Designing a minibinder for a ketosteroid isomerase-related protein

The surface that the binder covers is mostly a stretch of beta strands, bordered by loops and part of a helix, with greasy side chains lying among polar and charged ones. It belongs to a ketosteroid isomerase-related protein from Bacteroidota, and the binder is a 76-residue miniprotein. All structures and binding outcomes here come from computational prediction, not measurement.

Target sequence: MNNIAEQNKQTVEKFFSSIEDQNFDFFQELFTTDARGFQPFAPNGFPNNLIGAEGFYKEFSEVAARFGFKSIKFFPRLILTTEDPNFIFAQFSGNVDLAQGGKYQNQYLATFKFIDGKIFEYTEYFNPIILSKTFGIPL

Starting binder: MQTFSVIADDNEEEKEAIRAMKKFAKKFKKEFPNIPMSISDDDEGNMLRVTFKEEKDFLLFIQMLMIFLDQYHKNR

The predicted pose of the binder on its target:
Amino acid sequence: MNNIAEQNKQTVEKFFSSIEDQNFDFFQELFTTDARGFQPFAPNGFPNNLIGAEGFYKEFSEVAARFGFKSIKFFPRLILTTEDPNFIFAQFSGNVDLAQGGKYQNQYLATFKFIDGKIFEYTEYFNPIILSKTFGIPL
Amino acid sequence: MQTFSVIADDNEEEKEAIRAMKKFAKKFKKEFPNIPMSISDDDEGNMLRVTFKEEKDFLLFIQMLMIFLDQYHKNR
Repeated sequence: MNNIAEQNKQTVEKFFSSIEDQNFDFFQELFTTDARGFQPFAPNGFPNNLIGAEGFYKEFSEVAARFGFKSIKFFPRLILTTEDPNFIFAQFSGNVDLAQGGKYQNQYLATFKFIDGKIFEYTEYFNPIILSKTFGIPL
Repeated sequence: MQTFSVIADDNEEEKEAIRAMKKFAKKFKKEFPNIPMSISDDDEGNMLRVTFKEEKDFLLFIQMLMIFLDQYHKNR
């Protein structure tokens, strides 16, 4: 018998691995067509709303290109179910080697809301001070 | 009403993490006694639920939880 929460946790693992592999065609397949993304701690002028699976593909691939992500690792990470099997919590560290040299290391909390095994809503909390100091983005 | 909720899937590493988050949540409540919030948990680390009345207080909790969990992993 399938465990809905376990299947959704496996999709969250694929979310991370597809970004690490920079396989953004597969990445966008994890989302519903009308999915929504939010970044409540995003600084002014930084994208903080994503619309649709195509929007997720564009934003994540463009961020990697814009900031010169050479390699991406999400480690360590903690993926927990909630009282709703279609609502998954994750905590993770992002570790990025930059093409121009140096590293970008940030900390994240995220929630994933699922409909029929696909991500319908993704909310990402990152440390905007780390982002700003690494890339010179004003807060 | 904003709620942070997690449960463990019969996994001791997950239970240990939830117990650590419970300890953090209780410390947060002590440090900010005027913030309306409630904590529901168990002693075994099977679940934690933290509820805030105001979004700004939830976001402060999330910000501090991010820092706590980063340090938690470094100390493991």

In the starting model, the binder's first strand lies along the target's, with binder Ile7 hydrogen-bonded backbone to backbone with target Thr81. The binder's Asp9 and Glu14 form salt bridges with target Lys9, and its Arg49 forms one with target Glu83. Its second helix stretches from target Phe41 across Leu109 to Gln91.

Each trial mutates the binder and is compared with the running best, initially the starting design. Mutations are carried forward only where stated.

What happens when Asp9Glu, Gln63Glu and Met66Trp are made together? The modelled interface deteriorates sharply. Binder residue 9 trades its salt bridge with target Lys9 for a hydrogen bond to Thr81, while Glu63 still rests on target Phe41. Trp66 keeps target Phe41, Leu109 and Asn127 but loses methionine's contacts with Tyr125 and Phe126. A rigid ring may fit less well than a flexible chain, though the trial cannot single out one cause.

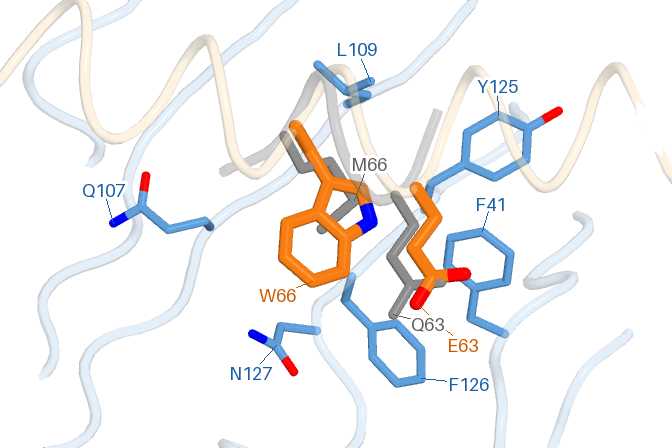
Met66Trp and Gln63Glu near target Phe41, Leu109 and Tyr125, with old side chains gray, new ones orange and target residues blue. In every panel, a dashed line is a polar contact in that particular model; a bond that most other predictions lack is treated as absent in the text.

How does Phe4Asn, in the binder's first strand, fare? It is expected to hurt a great deal. Phe4 lies against target Phe89, whereas asparagine finds no lasting partner. A small polar amide is probably a poor substitute for a ring that covers an aromatic surface.

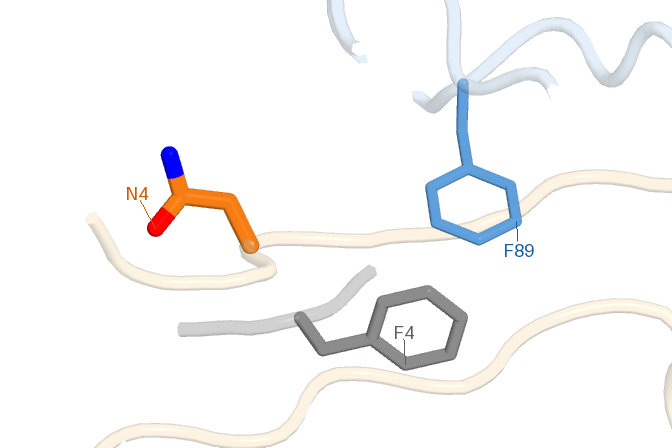
Phe4Asn beside target Phe89.

What does Val6Leu do in the same strand? The modelled interaction gets weaker. Leucine touches target Leu80 and Phe89 just as valine does, and binder Ser5 even gains contact with target Glu83. The contacts do not explain the loss, although valine's compact shape and preference for strands could matter.

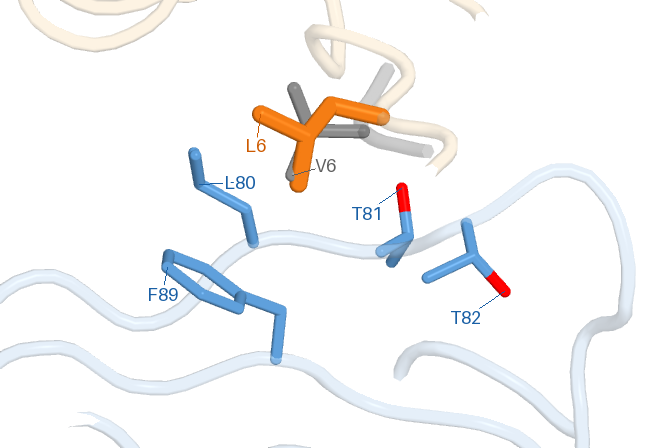
Val6Leu with target Leu80 and Phe89.

What is the effect of Ser5Phe, next door? The modelled interface deteriorates badly. Serine only grazes target Thr82 and Glu83, while phenylalanine presses against both. Added contact need not be favorable, and a large nonpolar ring may be ill suited to this polar, acidic loop.

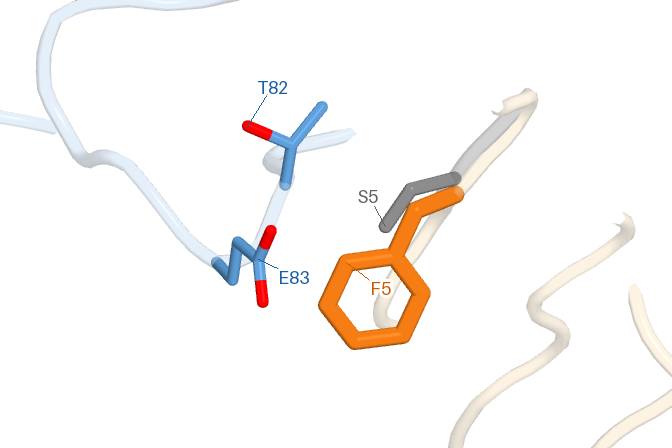
Ser5Phe beside target Thr82 and Glu83.

How does the binder respond to Val6Tyr? The modelled interaction becomes far weaker. Valine nestles against target Leu80 and Phe89, but with tyrosine the prediction gives no reliable placement, so new contacts cannot be described. Together with the leucine result, this suggests that the site has little spare room.

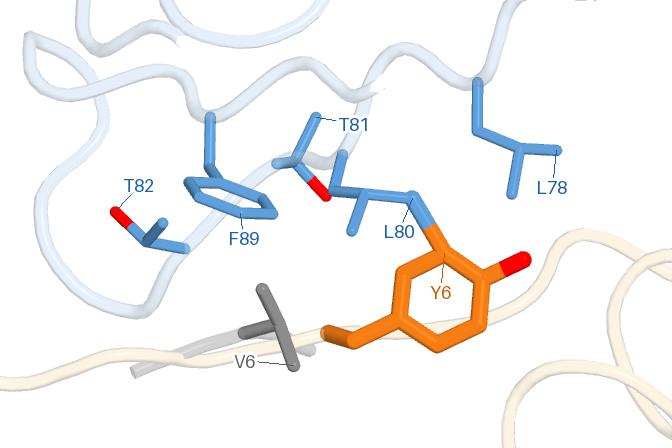
Val6Tyr near target Leu78, Leu80 and Phe89.

What follows from combining Asp9Thr, Leu69Ser and His73Trp? The set is expected to hurt. Uncharged Thr9 gives up the salt bridge and only brushes target Lys9 and Thr81. Ser69 stays against target Gln91 and adds a hydrogen bond to it, while Trp73 loses histidine's bond to Gln91 and lies on target Pro76, Arg77 and Leu78. The new contacts apparently fail to repay the losses, but the separate effects are unknown.

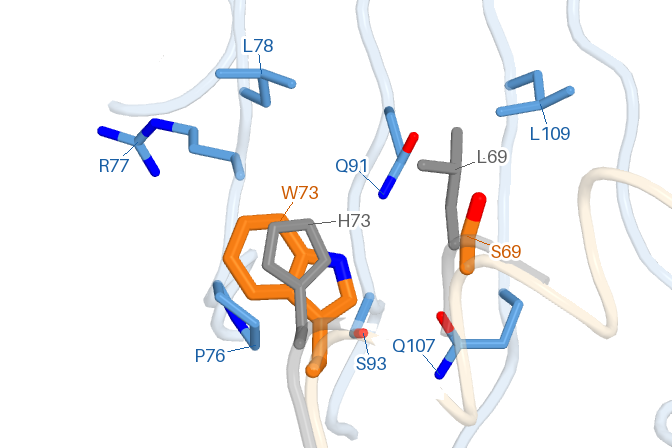
His73Trp and Leu69Ser near target Pro76, Arg77, Leu78 and Gln91.

What comes of Phe58Ile, in the binder's second helix? The modelled interface deteriorates. Phenylalanine just reaches target Tyr125, and isoleucine makes no persistent contact with the target. So faint a contact is a thin explanation, and the ring may also support the binder's own fold.

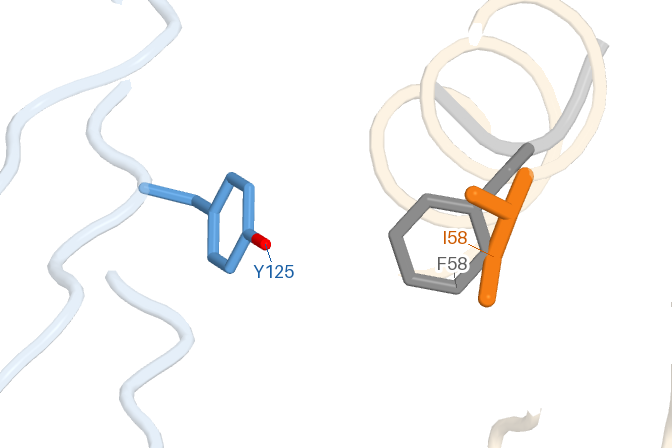
Phe58Ile near target Tyr125.

How do Ser5Asn, Ile7Lys and Met47Phe fare together? The modelled interface improves, and all three enter the running best. Asn5 settles against target Thr82 and Glu83, which serine only grazed, and hydrogen-bonds to the Glu83 backbone. Lys7 keeps isoleucine's backbone bond to target Thr81 and its contacts with Thr82 and Glu83. Phe47, in the third strand, loses methionine's faint touch on Glu83. An amide and a positive charge plausibly suit this acidic loop, but no single mutation can take the credit.

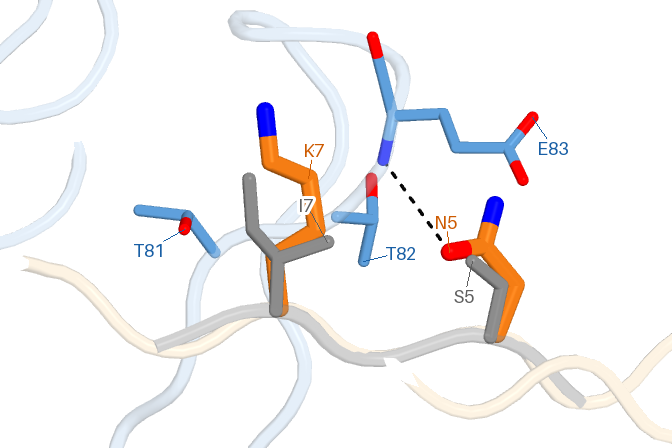
Ile7Lys and Ser5Asn with target Thr81, Thr82 and Glu83.

What does Phe58Tyr do to this running best? The modelled interaction stays about the same. Either ring lightly touches target Tyr125. Given the isoleucine result, the position seems to prefer an aromatic side chain, with or without a hydroxyl. The running best retains Phe58.

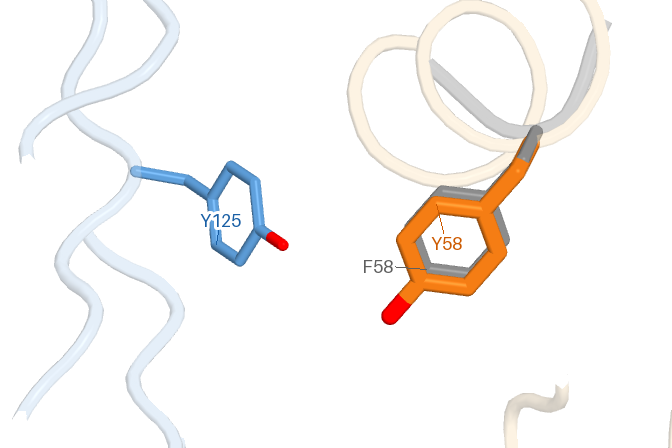
Phe58Tyr near target Tyr125.

What happens with Lys7Tyr, Leu65Gly and Leu69Phe? Together they are expected to hurt severely. Tyr7 preserves lysine's contacts but lacks its charge, and Gly65 loses leucine's hold on target Leu109. Phe69 reaches Leu109 as well as Gln91, and binder Met66 gains target Gln107. Glycine removes a greasy side chain and tends to loosen helices, making it a plausible but unproven cause.

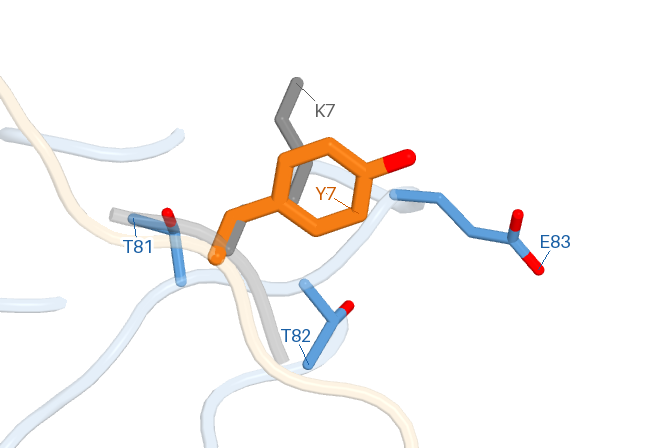
Lys7Tyr with target Thr81, Thr82 and Glu83.

How does Lys7Arg compare? The modelled interface is essentially unchanged, and Lys7 stays. Arginine makes the same backbone bond to target Thr81 and lies against Thr82 and Glu83 as lysine does. Both side chains are long and positive, which probably makes them interchangeable here.

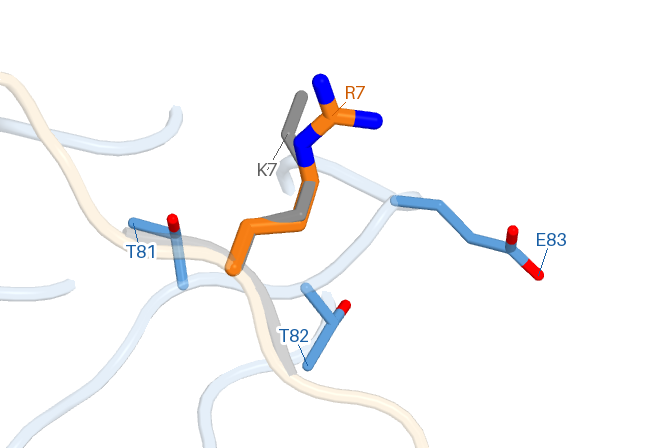
Lys7Arg with target Thr81, Thr82 and Glu83.

And what about Lys7Glu? The modelled interaction gets much weaker. Glutamate keeps lysine's contacts and adds a hydrogen bond to the backbone of target Glu83, but it puts a negative charge close to that residue's own. Binder Asn5 also loses both its bond to Glu83 and its packing there. Repulsion is the likely reason, since arginine is tolerated.

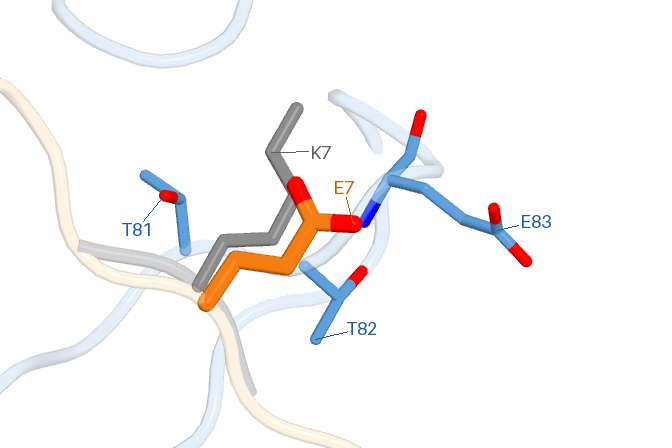
Lys7Glu with target Thr81, Thr82 and Glu83.

What results from Glu14Ile, in the binder's first helix? A large deterioration of the modelled interface follows. Isoleucine still touches target Leu80 but cannot form glutamate's salt bridge with Lys9. Elsewhere, binder Asn5 loses its contact with target Thr82 and its bond to Glu83, and binder Gln63 leaves target Phe41. The charge pair may help to seat the whole binder.

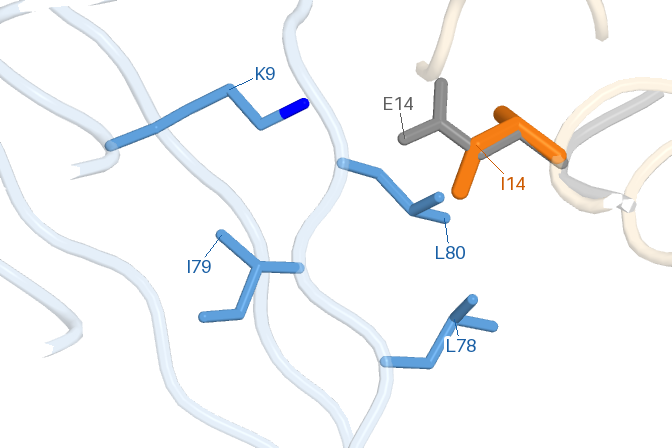
Glu14Ile near target Lys9 and Leu80.

How do Val6Ile, Leu69Thr and Asp70Glu perform as a group? They are expected to hurt substantially. Ile6 still meets target Leu80 and Phe89, and Thr69 still meets Gln91. Glu70 remains against target Gln107 without aspartate's hydrogen bond, perhaps because it is too long. Binder Asn5 and Gln63 lose contact with target Thr82 and Phe41, respectively. The damage cannot be assigned to one mutation.

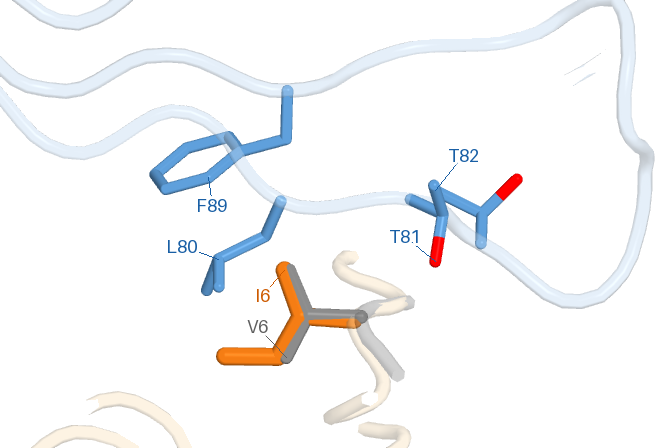
Val6Ile with target Leu80 and Phe89.

What does Ile62Met do in the second helix? The modelled interaction gets stronger, and Met62 joins the running best. Methionine keeps isoleucine's contacts with target Leu109 and Tyr125 but releases Phe41. Meanwhile, binder Met66 gains target Gln107 and Tyr108, and binder Leu69 gains Phe89. A flexible, unbranched side chain may let the helix settle more snugly on the target's strands.

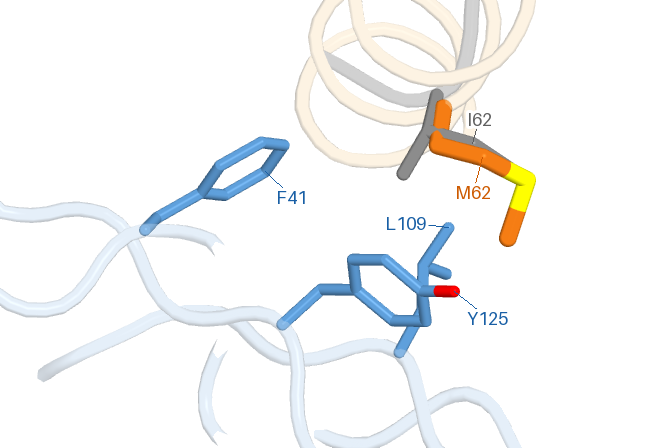
Ile62Met with target Phe41, Leu109 and Tyr125.

What happens when Asn5Ile, Asp9His and Phe58Tyr are added? The modelled interface deteriorates greatly. Ile5 rests on target Thr82 and Glu83 without asparagine's hydrogen bond. His9 removes a negative charge near target Glu6, but forfeits the Lys9 salt bridge and only skims Thr81. Binder Lys7 loses target Glu83, and binder Ile18 loses Leu80. Tyr58 still grazes target Tyr125 and made little difference alone earlier, so suspicion falls on the other two mutations.

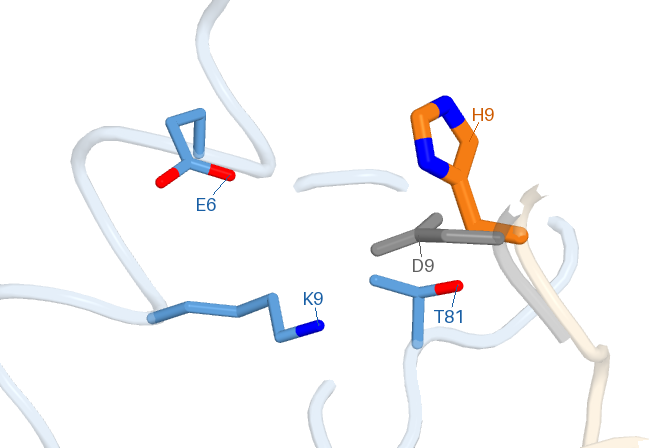
Asp9His near target Glu6, Lys9 and Thr81.

What is the outcome of Asn5Arg, Lys7Leu and Asp70Tyr? The modelled interaction weakens. Arg5 exchanges the bond to the backbone of target Glu83 for a salt bridge with that residue, and touches Thr82 and Phe87. Leu7 stays hydrogen-bonded to target Thr81 but no longer rests on Glu83. Tyr70 lies against target Gln107 without aspartate's hydrogen bonds to it and to Ser93. These losses may collectively outweigh the new salt bridge.

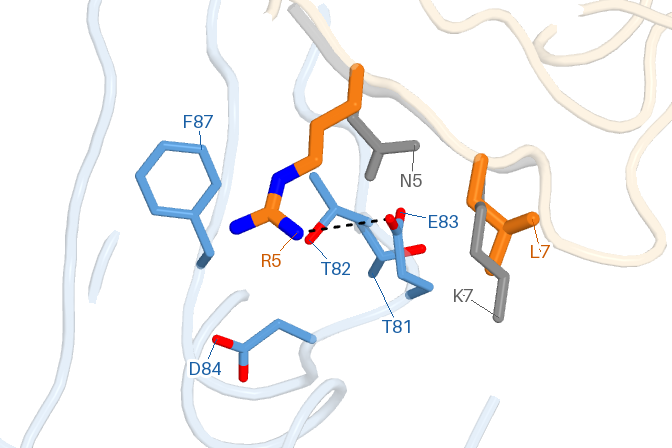
Lys7Leu and Asn5Arg near target Thr81, Thr82, Glu83 and Phe87.

How does Leu69Ile fare? It is expected to hurt heavily. Leucine touches target Phe89 and Gln91, whereas isoleucine keeps only Gln91, and binder Asp70 loses its bond to target Ser93. The two side chains are isomers, so shape is the likely cause: isoleucine branches closer to the backbone and is less comfortable in a helix.

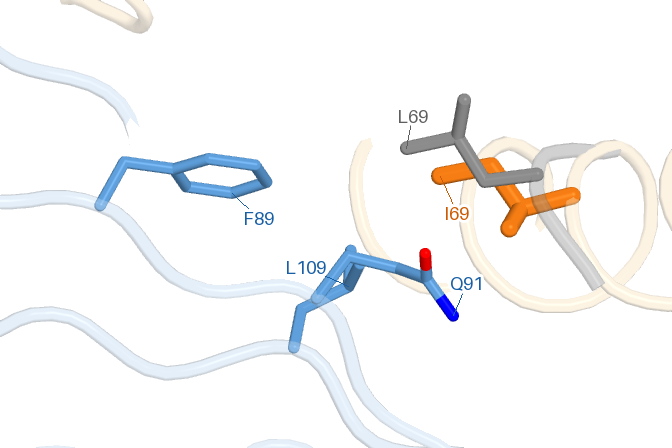
Leu69Ile with target Phe89, Gln91 and Leu109.

The best design overall carries Ser5Asn, Ile7Lys, Met47Phe and Ile62Met. Its modelled interface is much improved over the start and is predicted with confidence.

Final binder: MQTFNVKADDNEEEKEAIRAMKKFAKKFKKEFPNIPMSISDDDEGNFLRVTFKEEKDFLLFMQMLMIFLDQYHKNR

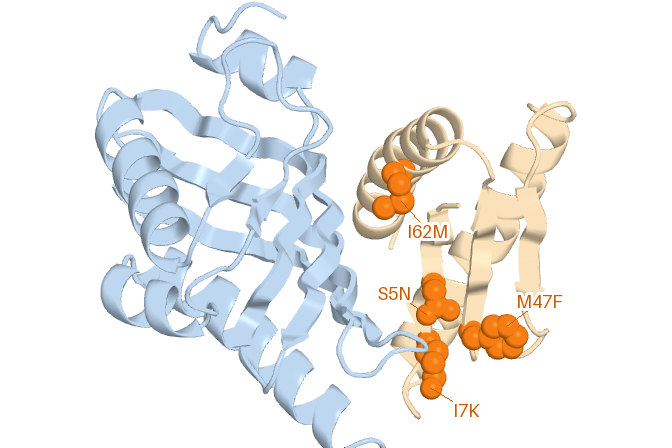
The final complex, with the target pale blue, the binder pale orange and side chains that differ from the start as orange spheres.

For this target, the predictions favor a binder strand paired with target Thr81, with aromatic Phe4 on target Phe89 and compact Val6 against Leu80 and Phe89. Beside target Glu83, they favor a hydrogen-bonding asparagine at binder position 5 and lysine or arginine at 7, although Asn5 and Lys7 were introduced only as part of a group. Target Lys9 calls for acidic partners, clearly at binder position 14 and more tentatively at 9.

On the second helix, the predictions favor a ring at 58, flexible methionine at 62 over target Leu109 and Tyr125, and leucine at 69 against target Phe89 and Gln91. Binder Leu65, Met66, Asp70 and His73 also look worth keeping, the first two for nonpolar packing and the others for hydrogen bonds, though each was changed only in combination. The changes to avoid are a small polar residue at 4, a bulky ring at 5, extra size at 6, negative charge at 7, loss of the acid at 14, and isoleucine at 58 or 69.